# Minibinder design review: a bacterial MarR family regulator

Target, a bacterial transcriptional regulator of the MarR family: MKYYNCGFLFQQIKQLQSRILDRKLSEMNVDAFNGAQGRILYVLWKNDGVPISEIARKTGLSMATLTGMLDRMEAVDLLHRFTDPNDRRKLVIRLTDKAYSLENDYNDVCSQMDGILFEGFKEKEIETLQALLERILKNLESADAQN

Starting design, a 94-residue minibinder: SDLELVSVERKGNNFVVRFRDRNGRKEKKWIFLPRDDSSEEENAERIREQVEDFYRMYRRRNGLPVDSEEARRRLERLIDQVIREVRRLLRRSR

Structure prediction before any mutation:
């Protein structure tokens, strides 16, 4: 019986990418967030003013983990919580001007990461890889939802 | 105070685009392009997307209208300048 090596590769890629990303953020003197918090910022830069539950869904973080991360991000003035005017039991997250001032630096780090990840790749190879990764993600999301 | 292109520098598959506003403040944008065998049209579109996103962020941060006709004209001029400089750098590396 053959086993494919993809699961092991995913873990190695994630570990190395996270380490390089954190180093590049540090080199830019961005002490305000780490790579994990960057995923939260990425969601909000695309669509600010969303409920905490939406951030949890899009990041895959548990509500408990997310709440702790949001507390730390609020303490350093990256975001604020507000009561949703349409549902006073919901909290809505909005980014500060400080967080928006970091968006280009984060995007620049992402561009540098793309240069490292895709060195020697043709554009069609990158598009194919992304499509295949999205298919795997959907399979995992479906399996997770079944339980 | 709008942006003026200062320089473009190639770093592997990245291009570092430097700008200056009318107050002398410096701005920077890293652009990723795939390998050199992409067509000029494909490269131009990727540059356009990345410069447009950056320019919109810059104007929002500075309280400037993002979608005005003036903003669109300035953006198009910046994009054309960046594309020209990137094409120049790509020709040198051949």
């Amino acid at each position: 019986m053959k086993y494919y090596n993809c699961g092991f590769l995913f873990q190695q890629i994630k570990q190395l990418q996270s380490r390089i990303l954190d180093r590049k953020l540090s080199e830019m003197n961005v002490d305000a967030f780490n790579g994990a918090q960057g995923r939260i910022l990425y969601v909000l830069w695309k669509n600010d003013g969303v409920p905490i539950s939406e951030i949890a869904r899009k990041t895959g973080l548990s509500m408990a983990t997310l709440t702790g991360m949001l507390d730390r991000m609020e303490a350093v003035d990256l975001l604020h919580r507000f009561t949703d005017p349409n549902d006073r039991r919901k909290l809505v997250i909005r980014l500060t001007d400080k967080a928006y001032s970091l968006e280009n630096d984060y995007n620049d780090v992402c561009s540098q990461m793309d240069g490292i990840l895709f060195e020697g790749f043709k554009e069609k190879e990158i598009e194919t890889l992304q499509a295949l990764l999205e298919r795997i993600l959907k399979n995992l999301e479906s399996a997770d939802a079944q339980n | 105070s709008d942006l003026e292109l200062v320089s473009v520098e190639r770093k592997g598959n990245n291009f570092v685009v430097r700008f200056r506003d009318r107050n002398g403040r410096k701005e920077k944008k890293w652009i990723f392009l795939p390998r050199d065998d992409s067509s000029e049209e494909e490269n131009a579109e990727r540059i356009r997307e990345q410069v447009e996103d950056f320019y919109r962020m810059y104007r929002r941060r500075n309280g400037l209208p993002v979608d005005s006709e003036e903003a669109r004209r300035r953006l198009e001029r910046l994009i054309d300048q960046v594309i020209r400089e990137v094409r120049r750098l790509l020709r040198r590396s051949r």

The site lay mainly along the target helix carrying Glu103, Asn104, Asp108, Ser111, Gln112, Asp114, Gly115 and Phe118. It continued through the loop of Gly120, Phe121 and Lys122 to Glu123 and Ile126 in the next helix. The binder faced this surface chiefly with its third strand, the following loop and its first helix.

All structures and binding outcomes described here came from computational prediction, not measurement. Each mutant was built on the current lead, initially the starting design, and compared with it.

## 1. R46S

Arg46, in the binder's first helix, lay against the target's Glu123 and formed a salt bridge with it. With R46S, predicted binding weakened relative to the current lead, and the swap was dropped.

The mutant could not be placed reliably on the target, so its contacts were unknown. Serine has neither the charge nor the reach of arginine, and losing the salt bridge was the likely cost.

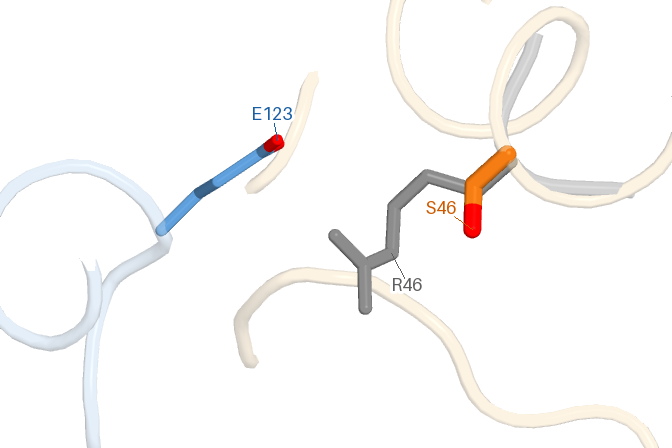
R46S overlaid on the earlier design's pose beside target Glu123, with the old side chain gray, the new one orange and target residues blue. Dashes in these pictures mark polar contacts in a single prediction; some don't hold up in repeat predictions, and the text doesn't count them.

## 2. F32T

Phe32, on the binder's third strand, rested in a patch formed by the target's Ser111, Asp114, Gly115, Phe118 and Ile126. In the model, F32T appeared to leave the binder worse at binding the target, and it was not kept.

No dependable binding geometry emerged. Glycine leaves room on a helix surface for a ring to settle, and here Phe118 and Ile126 offered hydrophobic company. The smaller, more polar threonine probably could not cover that patch.

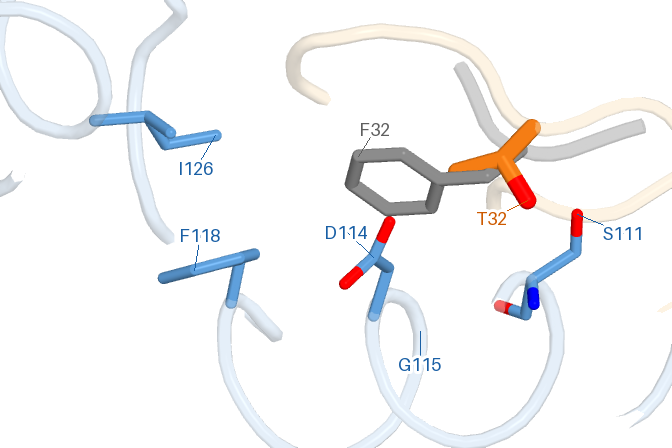
F32T overlaid on the earlier design's pose, with target Ser111, Asp114, Gly115, Phe118 and Ile126.

## 3. K28Y + R35L

The binder's Lys28, on the third strand, hydrogen-bonded through its backbone to target Asn104. Its loop residue Arg35 ran along target Gly120, Phe121 and Lys122, bonding to the backbone of Gly120 and pairing backbones with Phe121, though its charge sat close to that of Lys122. The K28Y + R35L mutant was predicted to lose affinity and was set aside.

Its position on the target was uncertain. Leucine would remove the repulsion from Lys122, but its side chain cannot hydrogen-bond to the target's loop. That may have mattered, although the tyrosine could equally have been responsible.

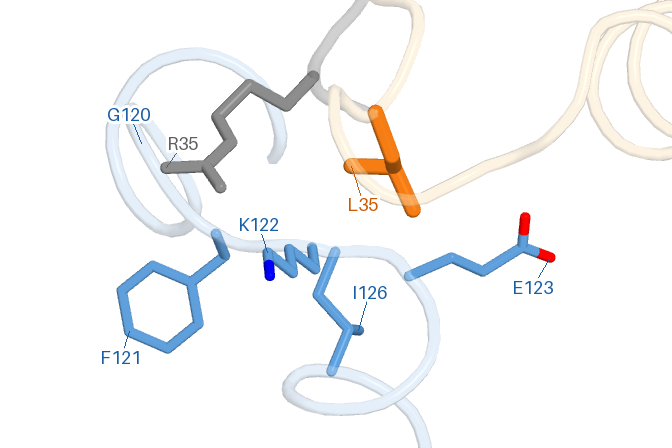
R35L overlaid on the earlier design's pose, with target Gly120, Phe121, Lys122, Glu123 and Ile126.

## 4. N13V + W30L + F32N

The binder's Asn13, in a loop, only grazed target Gly115 and residues Phe118 to Gly120. Its Trp30, on the third strand, leaned on target Asp108 and Gln112 and made backbone hydrogen bonds to Asp108 and Ser111, while its Phe32 covered the patch around target Gly115. N13V + W30L + F32N gave a worse predicted binder, and none of the swaps was retained.

The model did not settle on a trustworthy complex. Replacing the Phe32 ring with a small amide was a plausible cause, given the F32T result, but the individual effects could not be separated.

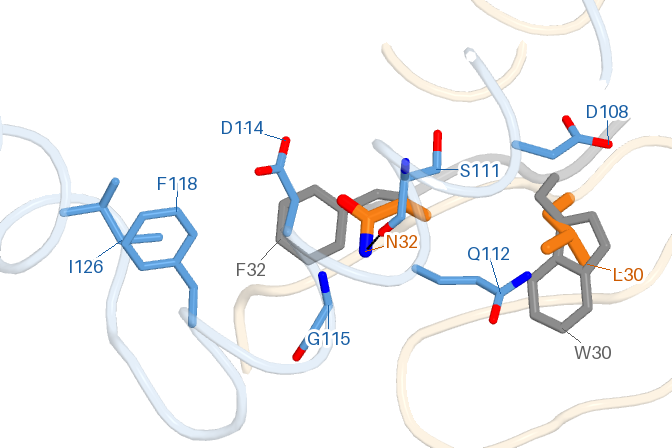
F32N and W30L with target Asp108, Ser111, Gln112, Asp114, Gly115, Phe118 and Ile126.

## 5. F32W

This swap put a larger aromatic ring in place of the binder's Phe32, which touched target Ser111, Asp114, Gly115, Phe118 and Ile126. For F32W, computed binding was lower, so phenylalanine stayed.

Again the placement was too uncertain to read contacts from. With both threonine and tryptophan falling short, the patch seemed to select for size and shape, and the indole may have been too bulky to seat there.

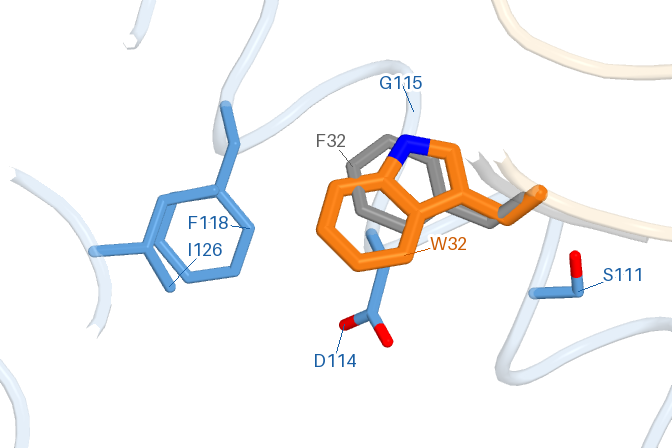
F32W with target Ser111, Asp114, Gly115, Phe118 and Ile126.

## 6. E42S

Glu42, in the binder's first helix, sat near the like charge of target Glu123. The predicted effect of E42S on binding was favorable, and this mutant became the current lead.

The binder's Ser42 hydrogen-bonded to Glu123. The gain probably came from exchanging a repulsive carboxylate for a small, neutral donor that suited the target's acidic side chain.

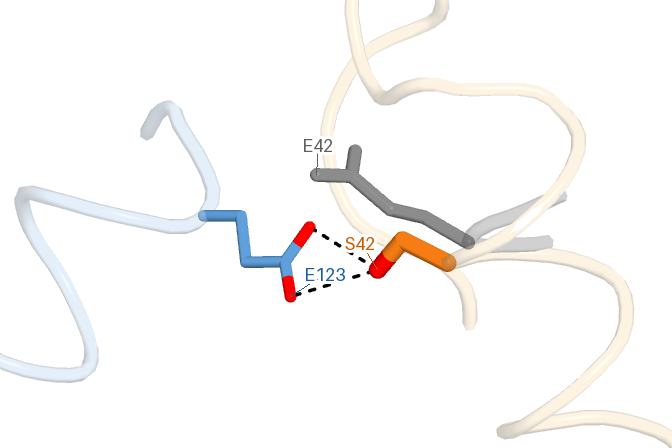
E42S beside target Glu123.

## 7. W30I

The binder's Trp30 lay over target Asp108 and Gln112, with its backbone bonded to Asp108 and Ser111. With W30I, predicted binding improved relative to the current lead, and the swap was carried forward alongside E42S.

Ile30 preserved those backbone bonds and side-chain contacts and also pressed against target Ser111. Elsewhere, the binder's Asp37 came up against target Glu123, an unhelpful pairing of charges. Isoleucine favors strand conformations, and its compact shape may have fitted the target helix more snugly. The result also suggested that the loss in mutant 4 was not simply due to giving up tryptophan.

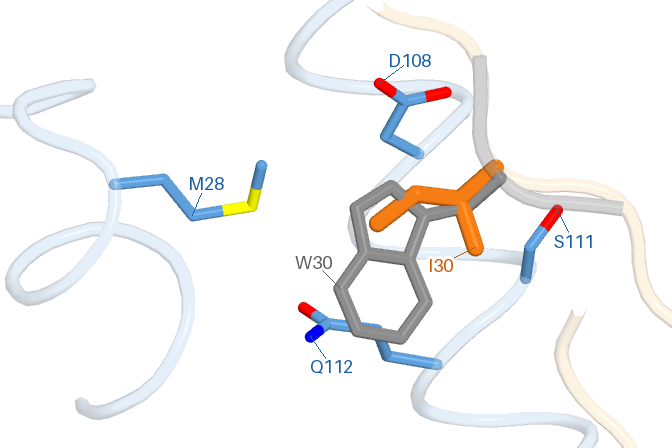
W30I with target Met28, Asp108, Ser111 and Gln112.

## 8. N14L + D36Q

Asn14, on the binder's second strand, hydrogen-bonded to the backbone of target Ser111, and the binder's loop residue Asp36 rested on target Lys122. In the model, N14L + D36Q appeared to make the design better at binding the target. Both swaps joined the current lead.

Leu14 gave up the hydrogen bond and lay against target Gln112, while Gln36 only brushed target Glu123. The binder's Asn13 now nestled against target Gly115 and hydrogen-bonded to its backbone and to Glu119. The binder's Asp37 also lost its awkward contact with Glu123. These neighboring adjustments may explain the gain, which could not be assigned to either swap alone.

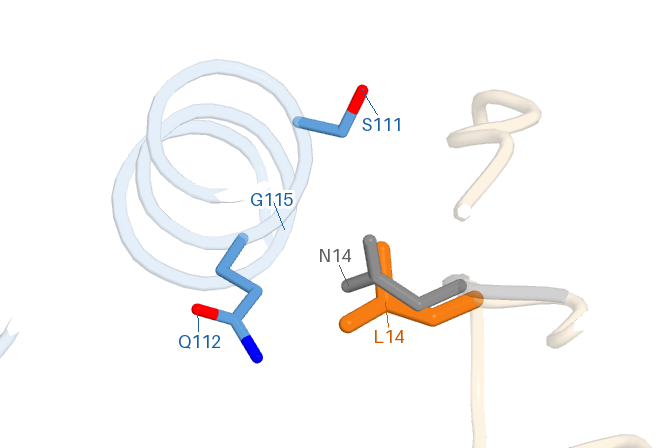
N14L with target Ser111, Gln112 and Gly115.

## 9. K29E + F32I + R35K

On the binder's third strand, Lys29 formed a salt bridge with target Asp108, and Phe32 occupied its patch beside target Phe118 and Ile126. The binder's Arg35 touched target Gly120 and paired backbones with Phe121. The K29E + F32I + R35K mutant was predicted to lose a great deal of affinity and was discarded.

No credible arrangement of the complex was found. Glu29 would turn attraction to Asp108 into repulsion, and Ile32, although hydrophobic, lacks a flat ring. Either could have done the damage, and a contribution from the milder R35K could not be excluded.

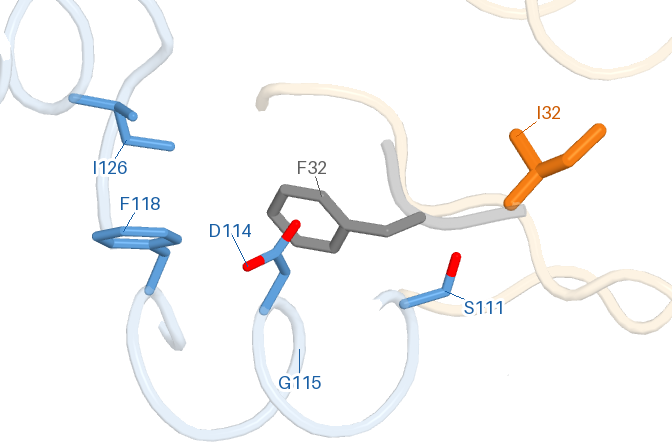
F32I overlaid on the earlier design's pose, with target Ser111, Asp114, Gly115, Phe118 and Ile126.

## 10. I30N + P34R

The binder's Ile30 touched target Asp108, Ser111 and Gln112 and was backbone-bonded to the first two. Its Pro34, in the loop after the strand, sat against target Glu123 and Ile126. I30N + P34R made a far worse predicted binder, and the current lead stood.

The mutant's contacts could not be established. Asparagine is more polar and less suited to a strand than isoleucine, while arginine would remove proline's rigidity and bring a charge toward target Ile126. Both were plausible liabilities, but neither was tested alone.

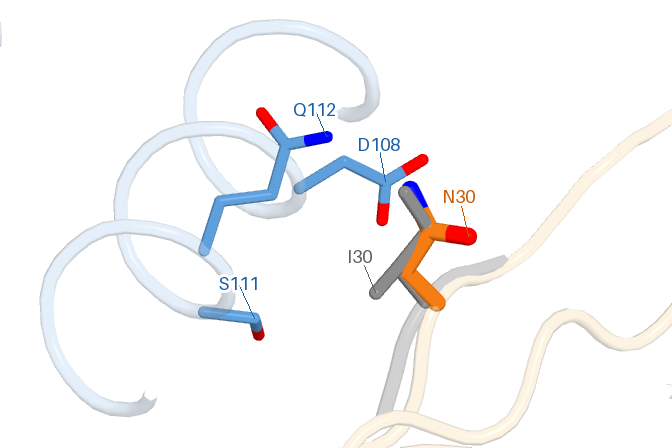
I30N overlaid on the earlier design's pose, with target Asp108, Ser111 and Gln112.

## 11. K26P

Lys26, on the binder's third strand, had no persistent contact with the target. For K26P, computed binding was about steady, and the swap was not adopted.

Pro26 likewise made no lasting contact. Proline can disrupt a strand, but this position was apparently peripheral enough to tolerate it.

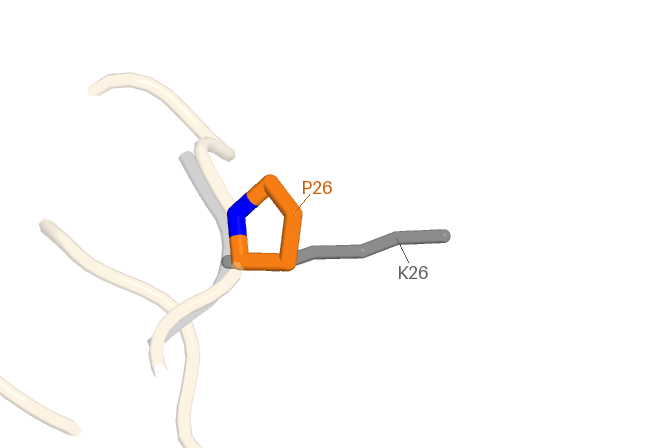
K26P, with no target residue near enough to be drawn.

## 12. D53Q

Asp53, in the binder's first helix, made only glancing contact with target Asn107. The predicted effect of D53Q on binding was essentially null, so aspartate remained.

Gln53 touched Asn107 just as lightly. In this lead, the position seemed to contribute too little for the loss of charge to matter.

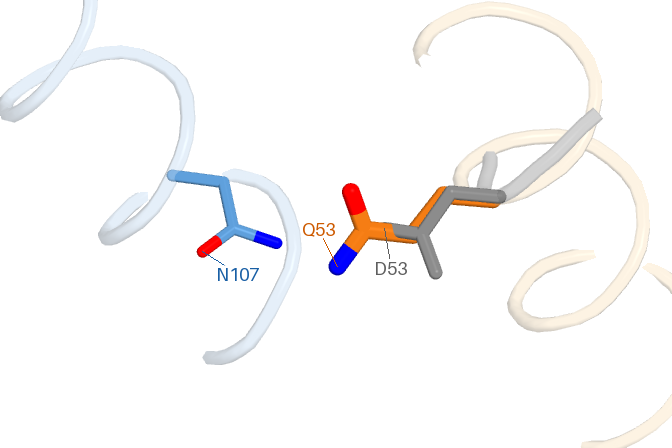
D53Q beside target Asn107.

## 13. N13H

The binder's Asn13 sat against target Gly115 and hydrogen-bonded to its backbone and to Glu119. With N13H, predicted binding weakened relative to the current lead, and the swap was rejected.

His13 lost those bonds and merely skimmed target Glu119 and Gly120. A new hydrogen bond from the binder's Ser38 to target Glu123 did not make up the difference. The bulkier ring probably could not reproduce the geometry of the small amide.

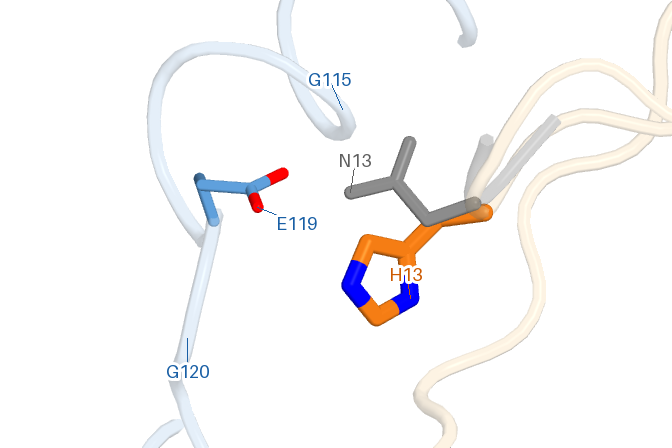
N13H with target Gly115, Glu119 and Gly120.

## 14. V8A + R10L + M57S

Val8 and Arg10, on the binder's first strand, had no sustained contact with the target, while Met57, in its first helix, lay against target Glu103. In the model, V8A + R10L + M57S appeared to leave the binder better at binding the target. All three swaps entered the current lead.

Ala8 and Leu10 remained out of steady contact, and Ser57 hydrogen-bonded to Glu103. Farther along the interface, the binder's Gln36 met target Lys122 and paired backbones with Glu123, which the binder's Ser38 now also touched. A hydroxyl beside an acidic residue echoed E42S and offered a reasonable explanation, but indirect effects of the strand swaps remained possible.

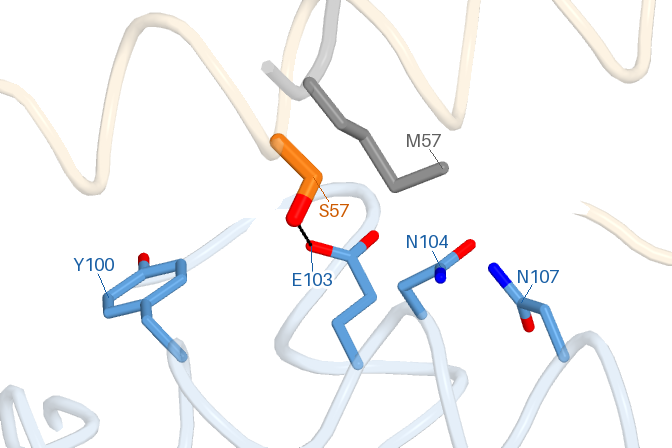
M57S with target Tyr100, Glu103, Asn104 and Asn107.

## 15. N13F + R46H

The binder's Asn13 was hydrogen-bonded to target Glu119 and the Gly115 backbone, and its Arg46 by now formed salt bridges with target Glu123 and Glu127. The N13F + R46H mutant was predicted to lose affinity sharply and was not carried forward.

Phe13 lay on Glu119 without hydrogen bonding, and His46 managed only a hydrogen bond to Glu123. The backbone link between the binder's Gln36 and Glu123 also disappeared. Histidine is shorter than arginine and mostly neutral, so it was probably a poor partner for the glutamates. Earlier single swaps at each position had lowered predicted binding, suggesting that both contributed here.

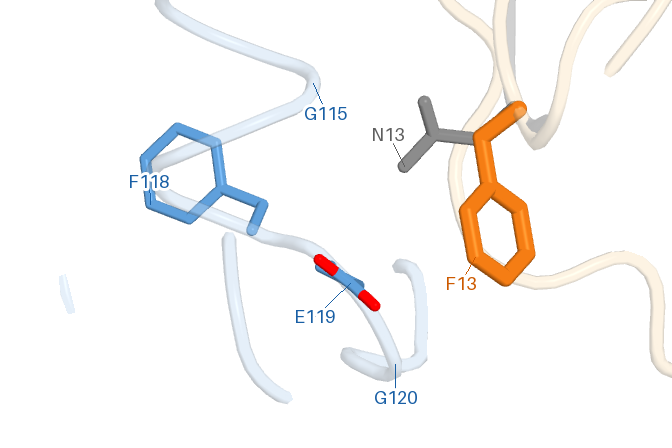
N13F with target Gly115, Phe118, Glu119 and Gly120.

## 16. F32N + D37Q

The binder's Phe32 still spanned target Ser111, Asp114, Gly115, Phe118 and Ile126, and its loop residue Asp37 lay against target Lys122 in a salt bridge. F32N + D37Q gave a far worse predicted binder, and both swaps were dropped.

Asn32 reached only Ser111, leaving the rest of the patch uncovered. Gln37 still touched Lys122 but could no longer pair with its charge. The loss of the ring was consistent with every other swap at position 32, although the broken salt bridge may have added to the cost.

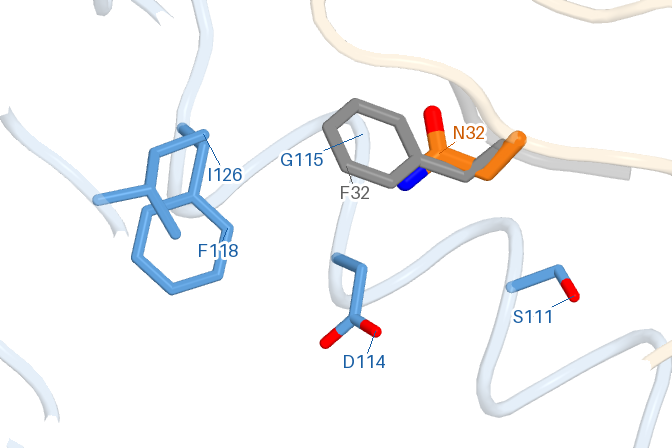
F32N with target Ser111, Asp114, Gly115, Phe118 and Ile126.

## The best design

The best design was mutant 14, which carried V8A + R10L + N14L + W30I + D36Q + E42S + M57S. It was predicted to bind far better than the starting design, and its interface was modelled with confidence.

Final sequence: SDLELVSAELKGNLFVVRFRDRNGRKEKKIIFLPRQDSSEESNAERIREQVEDFYRSYRRRNGLPVDSEEARRRLERLIDQVIREVRRLLRRSR

Beyond the contacts already described, its first helix met the target through a hydrogen bond from Gln50 to target Ser111 and a salt bridge from Asp53 to target Lys46. The binder's Phe54, Arg60 and Arg61 rested on target Asn104, Tyr100 and Ser101, respectively.

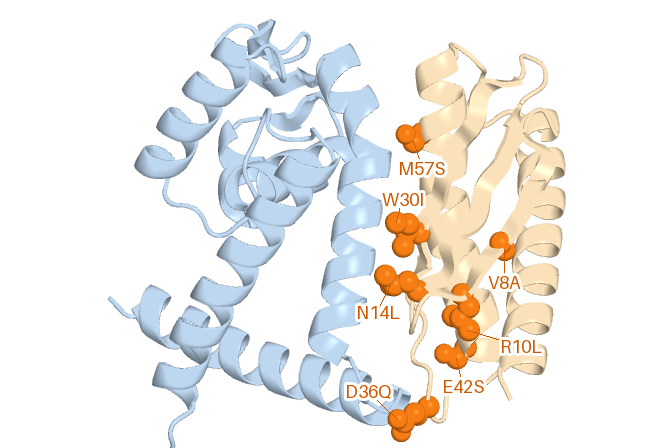
The whole final complex, with the target pale blue, the binder pale orange and the side chains that differ from the start shown as orange spheres.

## What this target wants from a binder

At the center of the site, the predictions favored a strand held against the target helix by backbone hydrogen bonds from binder positions 28 and 30. They preferred isoleucine to tryptophan at binder position 30, and phenylalanine at 32 to cover the patch around target Gly115, Phe118 and Ile126. Every mutant that replaced this phenylalanine had weaker predicted binding.

Around that center, the predictions favored matching the target's acidic surface. That meant arginine at binder position 46 for target Glu123 and Glu127, a small neutral donor such as serine at 42, and asparagine at 13 for target Glu119 and the Gly115 backbone. Leu14, Gln36 and Ser57 in the binder were supported only as parts of combined swaps. Its Lys29, Pro34 and Asp37 also looked worth keeping, though none was changed alone.

The predictions argued against an acidic side chain at binder position 42, a ring at 13, a short or uncharged residue at 46, and anything smaller or bulkier than phenylalanine among the replacements tried at 32.